Client: My target is a thioredoxin family protein from Actinomycetes: MDIELLYFDGCPNWQIARDQIAEALAATGNAGTPIVLRAIDTQDEAEREAFPGSPTIRIDRVDAFGPTTGVGLTCRVYHTANGPAGAPTVPDLVEALRQAELRRH

My starting nanobody, numbered sequentially like the target: QVQLQESGGGLVEAGGSLRLSCLGSGLYSSIILMGWFRQAPGKEREFVASILLNGDYTNYADSVKGRFTISRDNAKNTVYLQMSSLKPEDTAVYYCAGFLRSGDWVWGQGTQVTVSS

Co-folded model of the target and the binder:
Amino acid sequence: MDIELLYFDGCPNWQIARDQIAEALAATGNAGTPIVLRAIDTQDEAEREAFPGSPTIRIDRVDAFGPTTGVGLTCRVYHTANGPAGAPTVPDLVEALRQAELRRH
Amino acid sequence: QVQLQESGGGLVEAGGSLRLSCLGSGLYSSIILMGWFRQAPGKEREFVASILLNGDYTNYADSVKGRFTISRDNAKNTVYLQMSSLKPEDTAVYYCAGFLRSGDWVWGQGTQVTVSS
Repeated sequence: MDIELLYFDGCPNWQIARDQIAEALAATGNAGTPIVLRAIDTQDEAEREAFPGSPTIRIDRVDAFGPTTGVGLTCRVYHTANGPAGAPTVPDLVEALRQAELRRH
Repeated sequence: QVQLQESGGGLVEAGGSLRLSCLGSGLYSSIILMGWFRQAPGKEREFVASILLNGDYTNYADSVKGRFTISRDNAKNTVYLQMSSLKPEDTAVYYCAGFLRSGDWVWGQGTQVTVSS
């Protein structure tokens, strides 16, 4: 299982996402799986990565909360059970990890 | 560099109590989250409990809720697991692990807990 966190420095919510992914990894028996942190610094990088905004979380190279629209150096909005937020919740991430594990089996 | 060392394992009778410690050395401030995990012979490693080092969040596996308590003493670079009402199925090697700001994990070497009936 490969976990990537793509981020833009202008959107600090990626640090919240990092910590929440770690909690989800622990709770799902995936502690020891590293989070690869990938900064997206330019519009050209955002286009090459199809980066829809910060933070973007990829599990096994698939956007865990896609599909999305748009590409750019911007803050991504997640629609959670508690309303719009700058990062997914721990329960959202636990579900995303469990779905990724089901796809591997 | 961060290193973790578990201690406090041993043999205990069912219904008994045991306290595990996880001592960190090196760049302890780089750790965001600490967790306890366990592995019984022939089984996959499973989550037991976790704690944020800079907040009040704790989490427990359903199998240990109400019996185990995770806690921290950041001044001593130590995380604890207080285990009570121990059962033979709690027998395992217990590991502590820390998640770092870098996105990496660090693991201890493990400590054996054996619960006799």

Consultant: All the structures and binding effects here are computed predictions, not laboratory measurements.

Client: Can I order L52F with F99I without worrying about losing binding?

Consultant: No, predicted binding drops sharply, and no reliable complex emerges. The binder's L52, in CDR2, only grazes target E23, but its F99, in CDR3, lies against target R18, A22 and I35. Isoleucine may not replace that broad ring, though either substitution could be responsible.

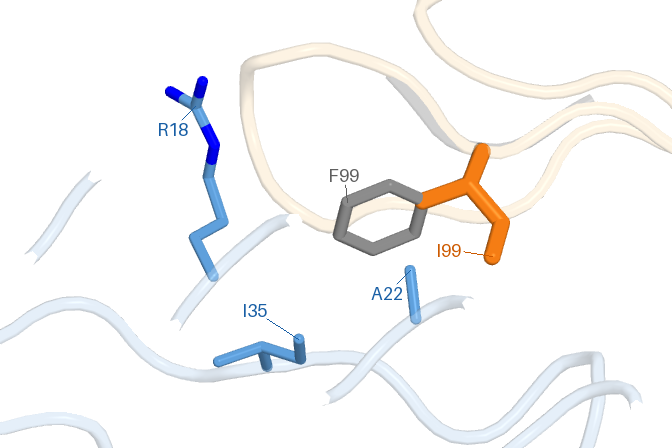
F99I laid onto the earlier pose near target R18, A22 and I35, with the old side chain gray, the new orange and target residues blue. Here and below, any dashes link polar atoms that lie close in one sampled model; a bond that most other predictions lack is treated as absent in the text.

Client: Is N54S with Y57M a gain or a loss?

Consultant: A predicted gain, so this becomes the working design. In CDR2, position 54 has no lasting contact either way, and methionine gives up the tyrosine's packing on target E23. Meanwhile the binder's L33 settles against target A22. Removing the ring may let the binder sit closer, but neither substitution is tested alone.

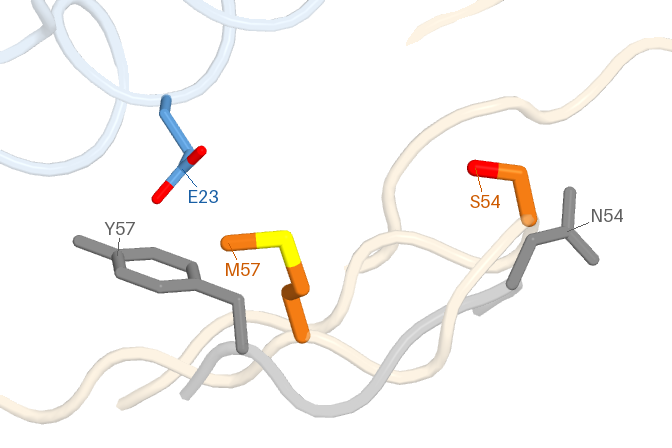
Y57M and N54S, with target E23.

Client: Does F99H with W105H retain, exceed or fall short of the working design's binding?

Consultant: It falls far short in the prediction, with no dependable pose. The binder's W105, in CDR3, covers target L25, A31, G32 and T33 and hydrogen-bonds to the T33 backbone. Histidines are probably too small and polar to replace both it and F99 on this largely nonpolar surface.

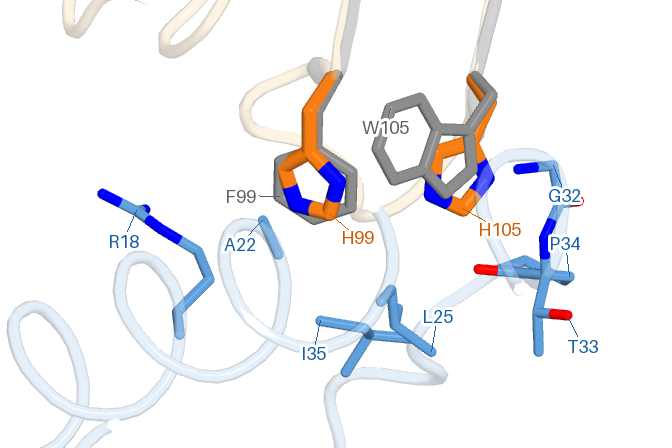
W105H and F99H laid onto the earlier pose, near target R18, A22, L25 and G32 to I35.

Client: Is G55D with D104R expected to keep, gain or lose binding?

Consultant: Expected to lose a great deal, and the binder docks differently. Its position 55, previously free of stable contacts, now brushes target T69, while 104 loses a light touch on target P34. The altered charges may favor another orientation; these faint contacts explain little.

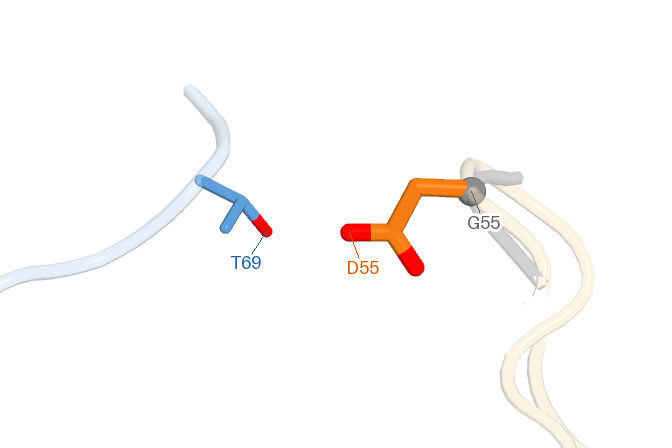
G55D near target T69, with the old binder laid onto the new pose.

Client: Can I safely order R101N with G103N?

Consultant: No, modelled binding falls steeply. In CDR3, N101 replaces a repulsion from target R18 with a backbone hydrogen bond. N103 bonds to the target's I35 backbone and meets L37, but glycine's backbone-to-backbone bond is gone. Binder W105 trades packing on target T33 for A22, and binder I32 leaves R18, so the rearrangement may cost more than it returns.

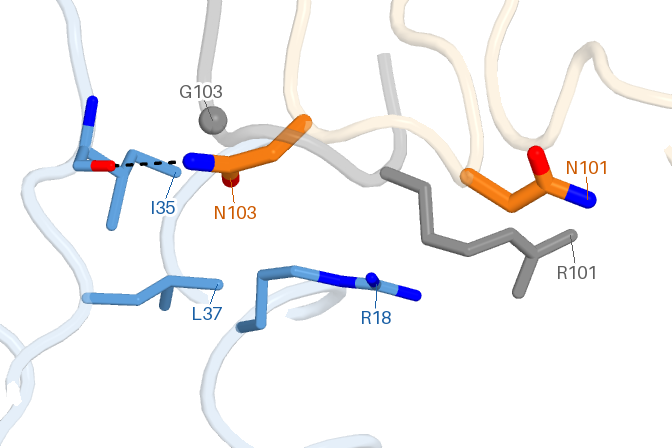
G103N and R101N, with target R18, I35 and L37.

Client: Would you call L52Y with G103Y a gain or a loss?

Consultant: A large predicted loss, without a credible complex. The binder's L52 skims target D19 and E23, and G103 pairs with the target's I35 backbone. A rigid ring might crowd either spot.

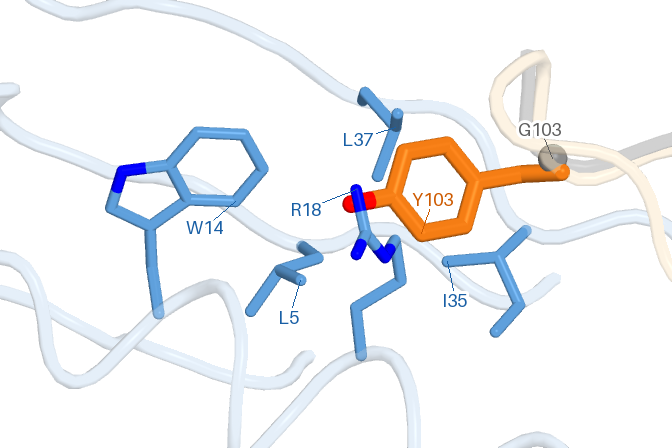
G103Y laid onto the earlier pose, near target L5, W14, R18, I35 and L37.

Client: How does I32L with L33T compare with the working design?

Consultant: It is predicted to fall far short, with no settled pose. These CDR1 residues rest on the target helix, I32 on R18 and D19, and L33 on A22 and E23. Changing the branching of one and shortening the other plausibly spoils that fit.

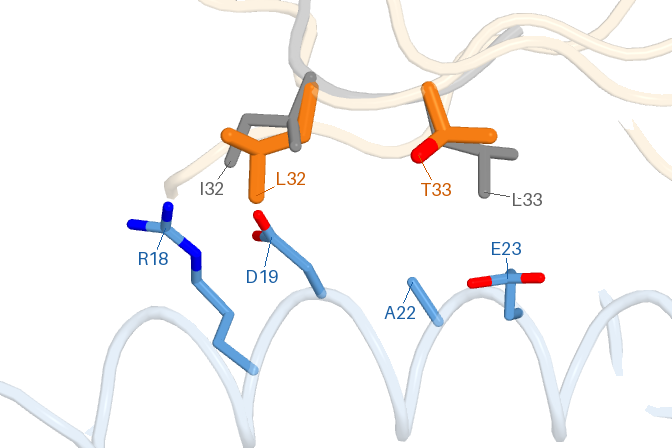
L33T and I32L laid onto the earlier pose, near target R18, D19, A22 and E23.

Client: Should G103L with D104N keep, gain or lose binding?

Consultant: It is predicted to keep about the same binding, so the working design stays. L103 preserves the backbone bond to target I35 and adds packing on target R18, I35 and L37, while N104 still just brushes target P34. Binder F99 loses its contact with R18, perhaps cancelling the benefit. Glycine is evidently not essential here.

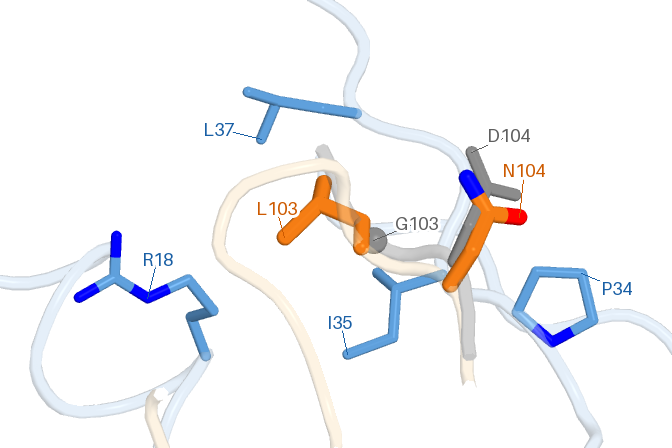
G103L and D104N, with target R18, P34, I35 and L37.

Client: Can I order I32E with G103H and keep binding?

Consultant: No, computed binding plunges and the placement becomes uncertain. Glutamate could pair with target R18, but it replaces nonpolar packing with a negative charge beside target D19. Histidine may also disturb the backbone bond to target I35.

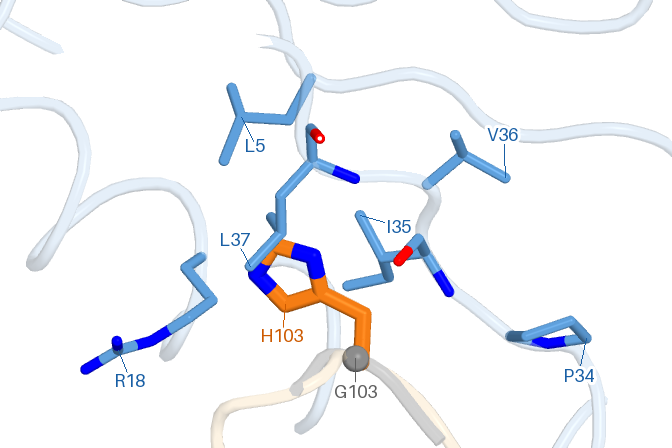
G103H laid onto the earlier pose, near target L5, R18 and P34 to L37.

Client: Is S102F with G103M a gain or a loss?

Consultant: A heavy predicted loss, with no trustworthy pose. The binder's S102 lightly touches target I35 and L37, next to G103's backbone bond. Those nonpolar partners could suit greasy side chains, but two large neighbors may not fit.

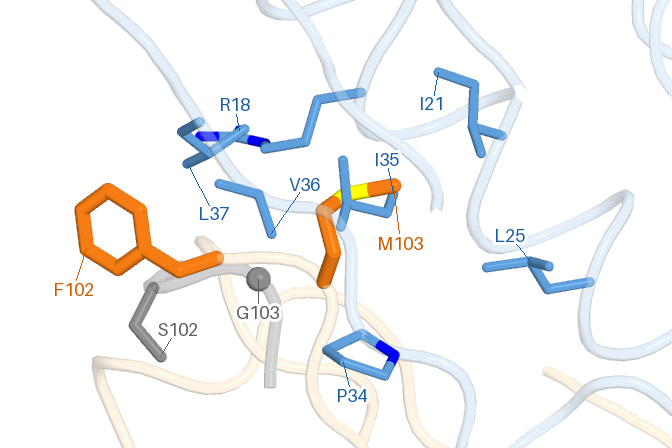
G103M and S102F laid onto the earlier pose, near target R18, I21, L25 and P34 to L37.

Client: Does L33Y with G103F match the working design?

Consultant: It falls far short in the prediction, and no clear docking emerges. Rings replace both the leucine against target A22 and E23 and the glycine bonded to target I35. Crowding at either site is plausible.

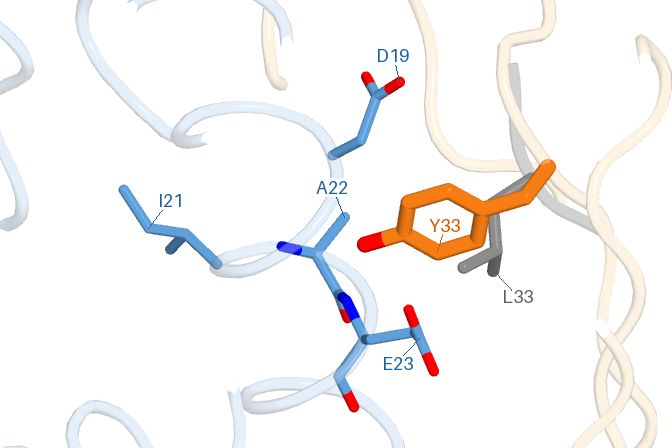
L33Y laid onto the earlier pose, near target D19, I21, A22 and E23.

Client: What is expected of F99L with G103P?

Consultant: Much weaker predicted binding, without a reliable pose. Leucine offers less surface to target R18, A22 and I35. Proline restricts the loop and lacks a backbone NH, which could undo the pairing with I35.

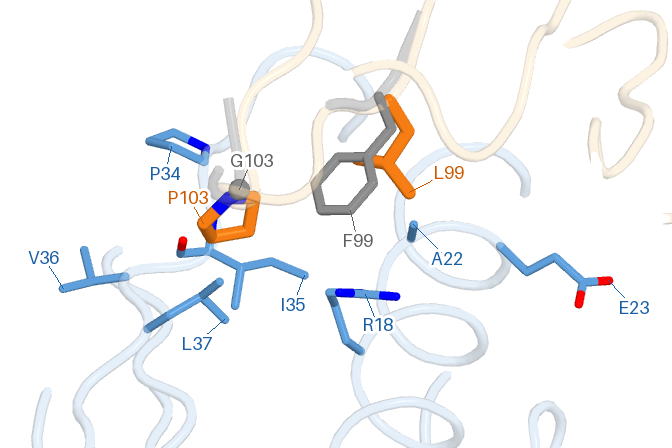
G103P and F99L laid onto the earlier pose, near target R18, A22, E23 and P34 to L37.

Client: Can I order R101L with S102L without losing binding?

Consultant: No, predicted binding drops sharply, leaving the pose unresolved. Removing the positive charge near target R18 sounds helpful, and target I35 and L37 are nonpolar neighbors for position 102. The contacts don't explain this loss, though two leucines might reshape CDR3.

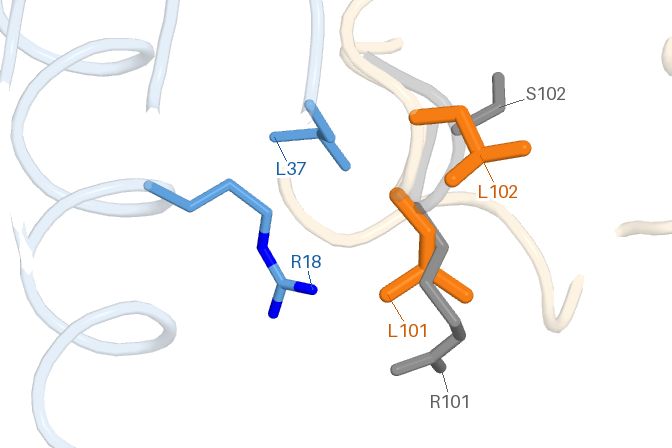
R101L and S102L laid onto the earlier pose, near target R18 and L37.

Client: Is L33A with L52F a gain or a loss?

Consultant: A large predicted loss, with no convincing complex. Alanine removes most of the side chain resting on target A22 and E23, and a ring near target D19 and E23 apparently does not compensate. It may do harm itself.

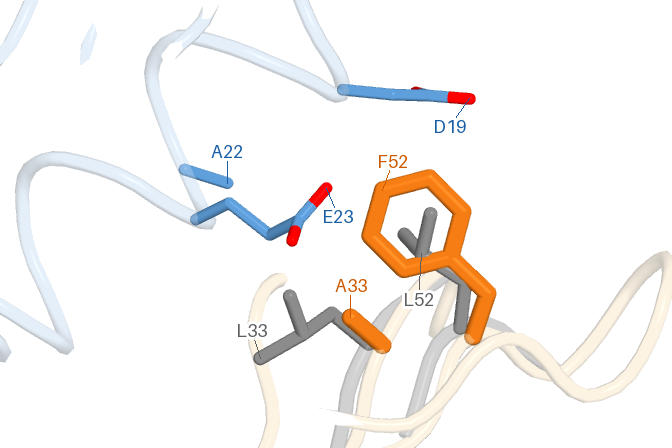
L52F and L33A laid onto the earlier pose, near target D19, A22 and E23.

Client: Does I32L with G103Q retain the working design's binding?

Consultant: It falls far short in the prediction. Q103 keeps the backbone bond to target I35 and packs against I35 and L37, while L32 holds target R18 but loses D19. That lost contact, or a polar amide against nonpolar residues, could be the cost. The backbone bond alone seems insufficient.

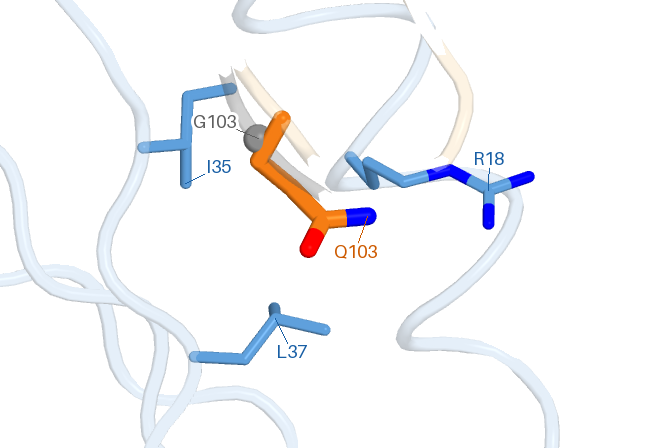
G103Q, with target R18, I35 and L37.

Client: Should S54N with R101L keep, gain or lose binding?

Consultant: It is predicted to lose binding. Restoring N54 makes no lasting contact, and L101 removes the repulsion but only skims target R18 and L37. The contacts give no clear cause, yet no mutant replacing R101 has come out ahead.

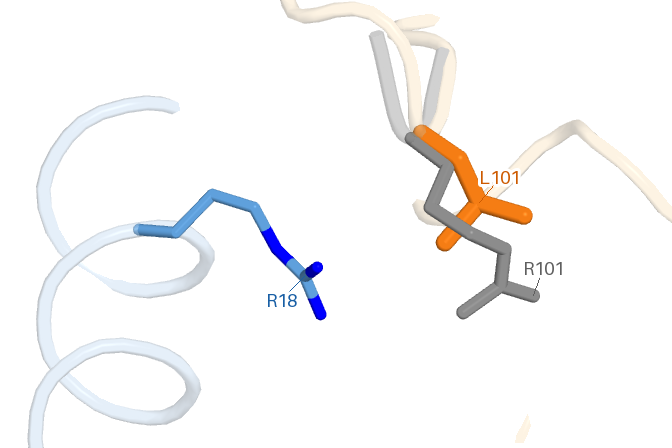
R101L, with target R18.

Client: Can I safely order L33R with S102L?

Consultant: No, modelled binding falls steeply, with no dependable placement. Arginine might reach target E23, but it replaces the leucine fitted against nonpolar A22. Enlarging the binder's S102 beside target I35 and L37 may also contribute.

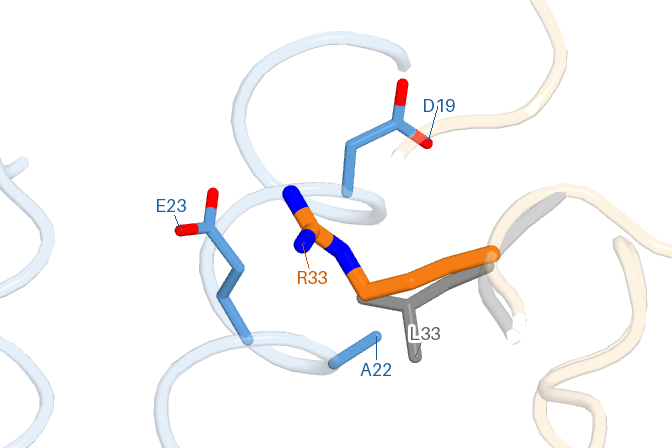
L33R laid onto the earlier pose, near target D19, A22 and E23.

Client: Is G55S with M57R a gain or a loss?

Consultant: A predicted gain, and it becomes the working design. Position 55 remains without stable contact, but R57 forms a salt bridge with target E23, which methionine did not engage. The binder's L52 also now packs on target D19. The charge pairing is the likeliest reason, though serine's share is not isolated.

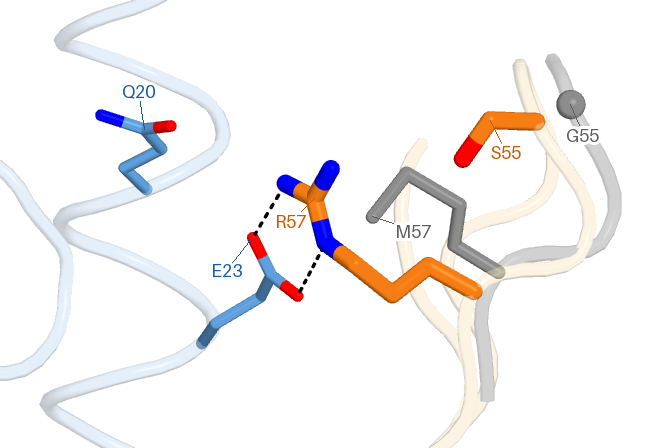
M57R and G55S, with target Q20 and E23.

Client: Which design is best overall?

Consultant: That one, carrying N54S, G55S and Y57R relative to the start. Its modelled interface is confident, and its predicted binding is far better than the starting nanobody's: QVQLQESGGGLVEAGGSLRLSCLGSGLYSSIILMGWFRQAPGKEREFVASILLSSDRTNYADSVKGRFTISRDNAKNTVYLQMSSLKPEDTAVYYCAGFLRSGDWVWGQGTQVTVSS

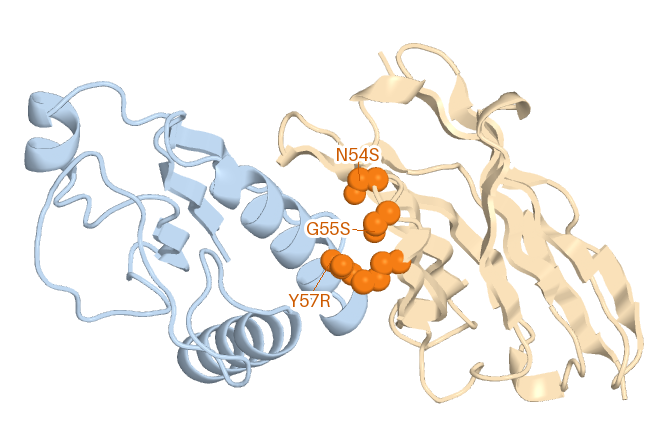
The final complex, with the target pale blue, the binder pale orange and side chains that differ from the start as orange spheres.

Client: What does this target want from a binder?

Consultant: The predictions favor close nonpolar packing along its helix and the following loop. On the binder, I32 and L33 supply aliphatic side chains against target R18, D19, A22 and E23, with L52 also on D19. Large aromatics cover the rest: F99 on target R18, A22 and I35, W105 on L25 and the loop, and the framework's F37, F47 and W107 around target A26, A27 and A31.

They also favor arginine at binder position 57, facing target E23, and a backbone bond from position 103 to target I35, with glycine or leucine there. Small serines at 54 and 55 accompany the gains without steady contact.

The predictions discourage shrinking F99 or W105, altering I32 or L33, placing rings at 52 or 103, enlarging S102, and replacing R101 merely to remove a repulsion. Since all substitutions come in pairs, these warnings about single positions remain inferences.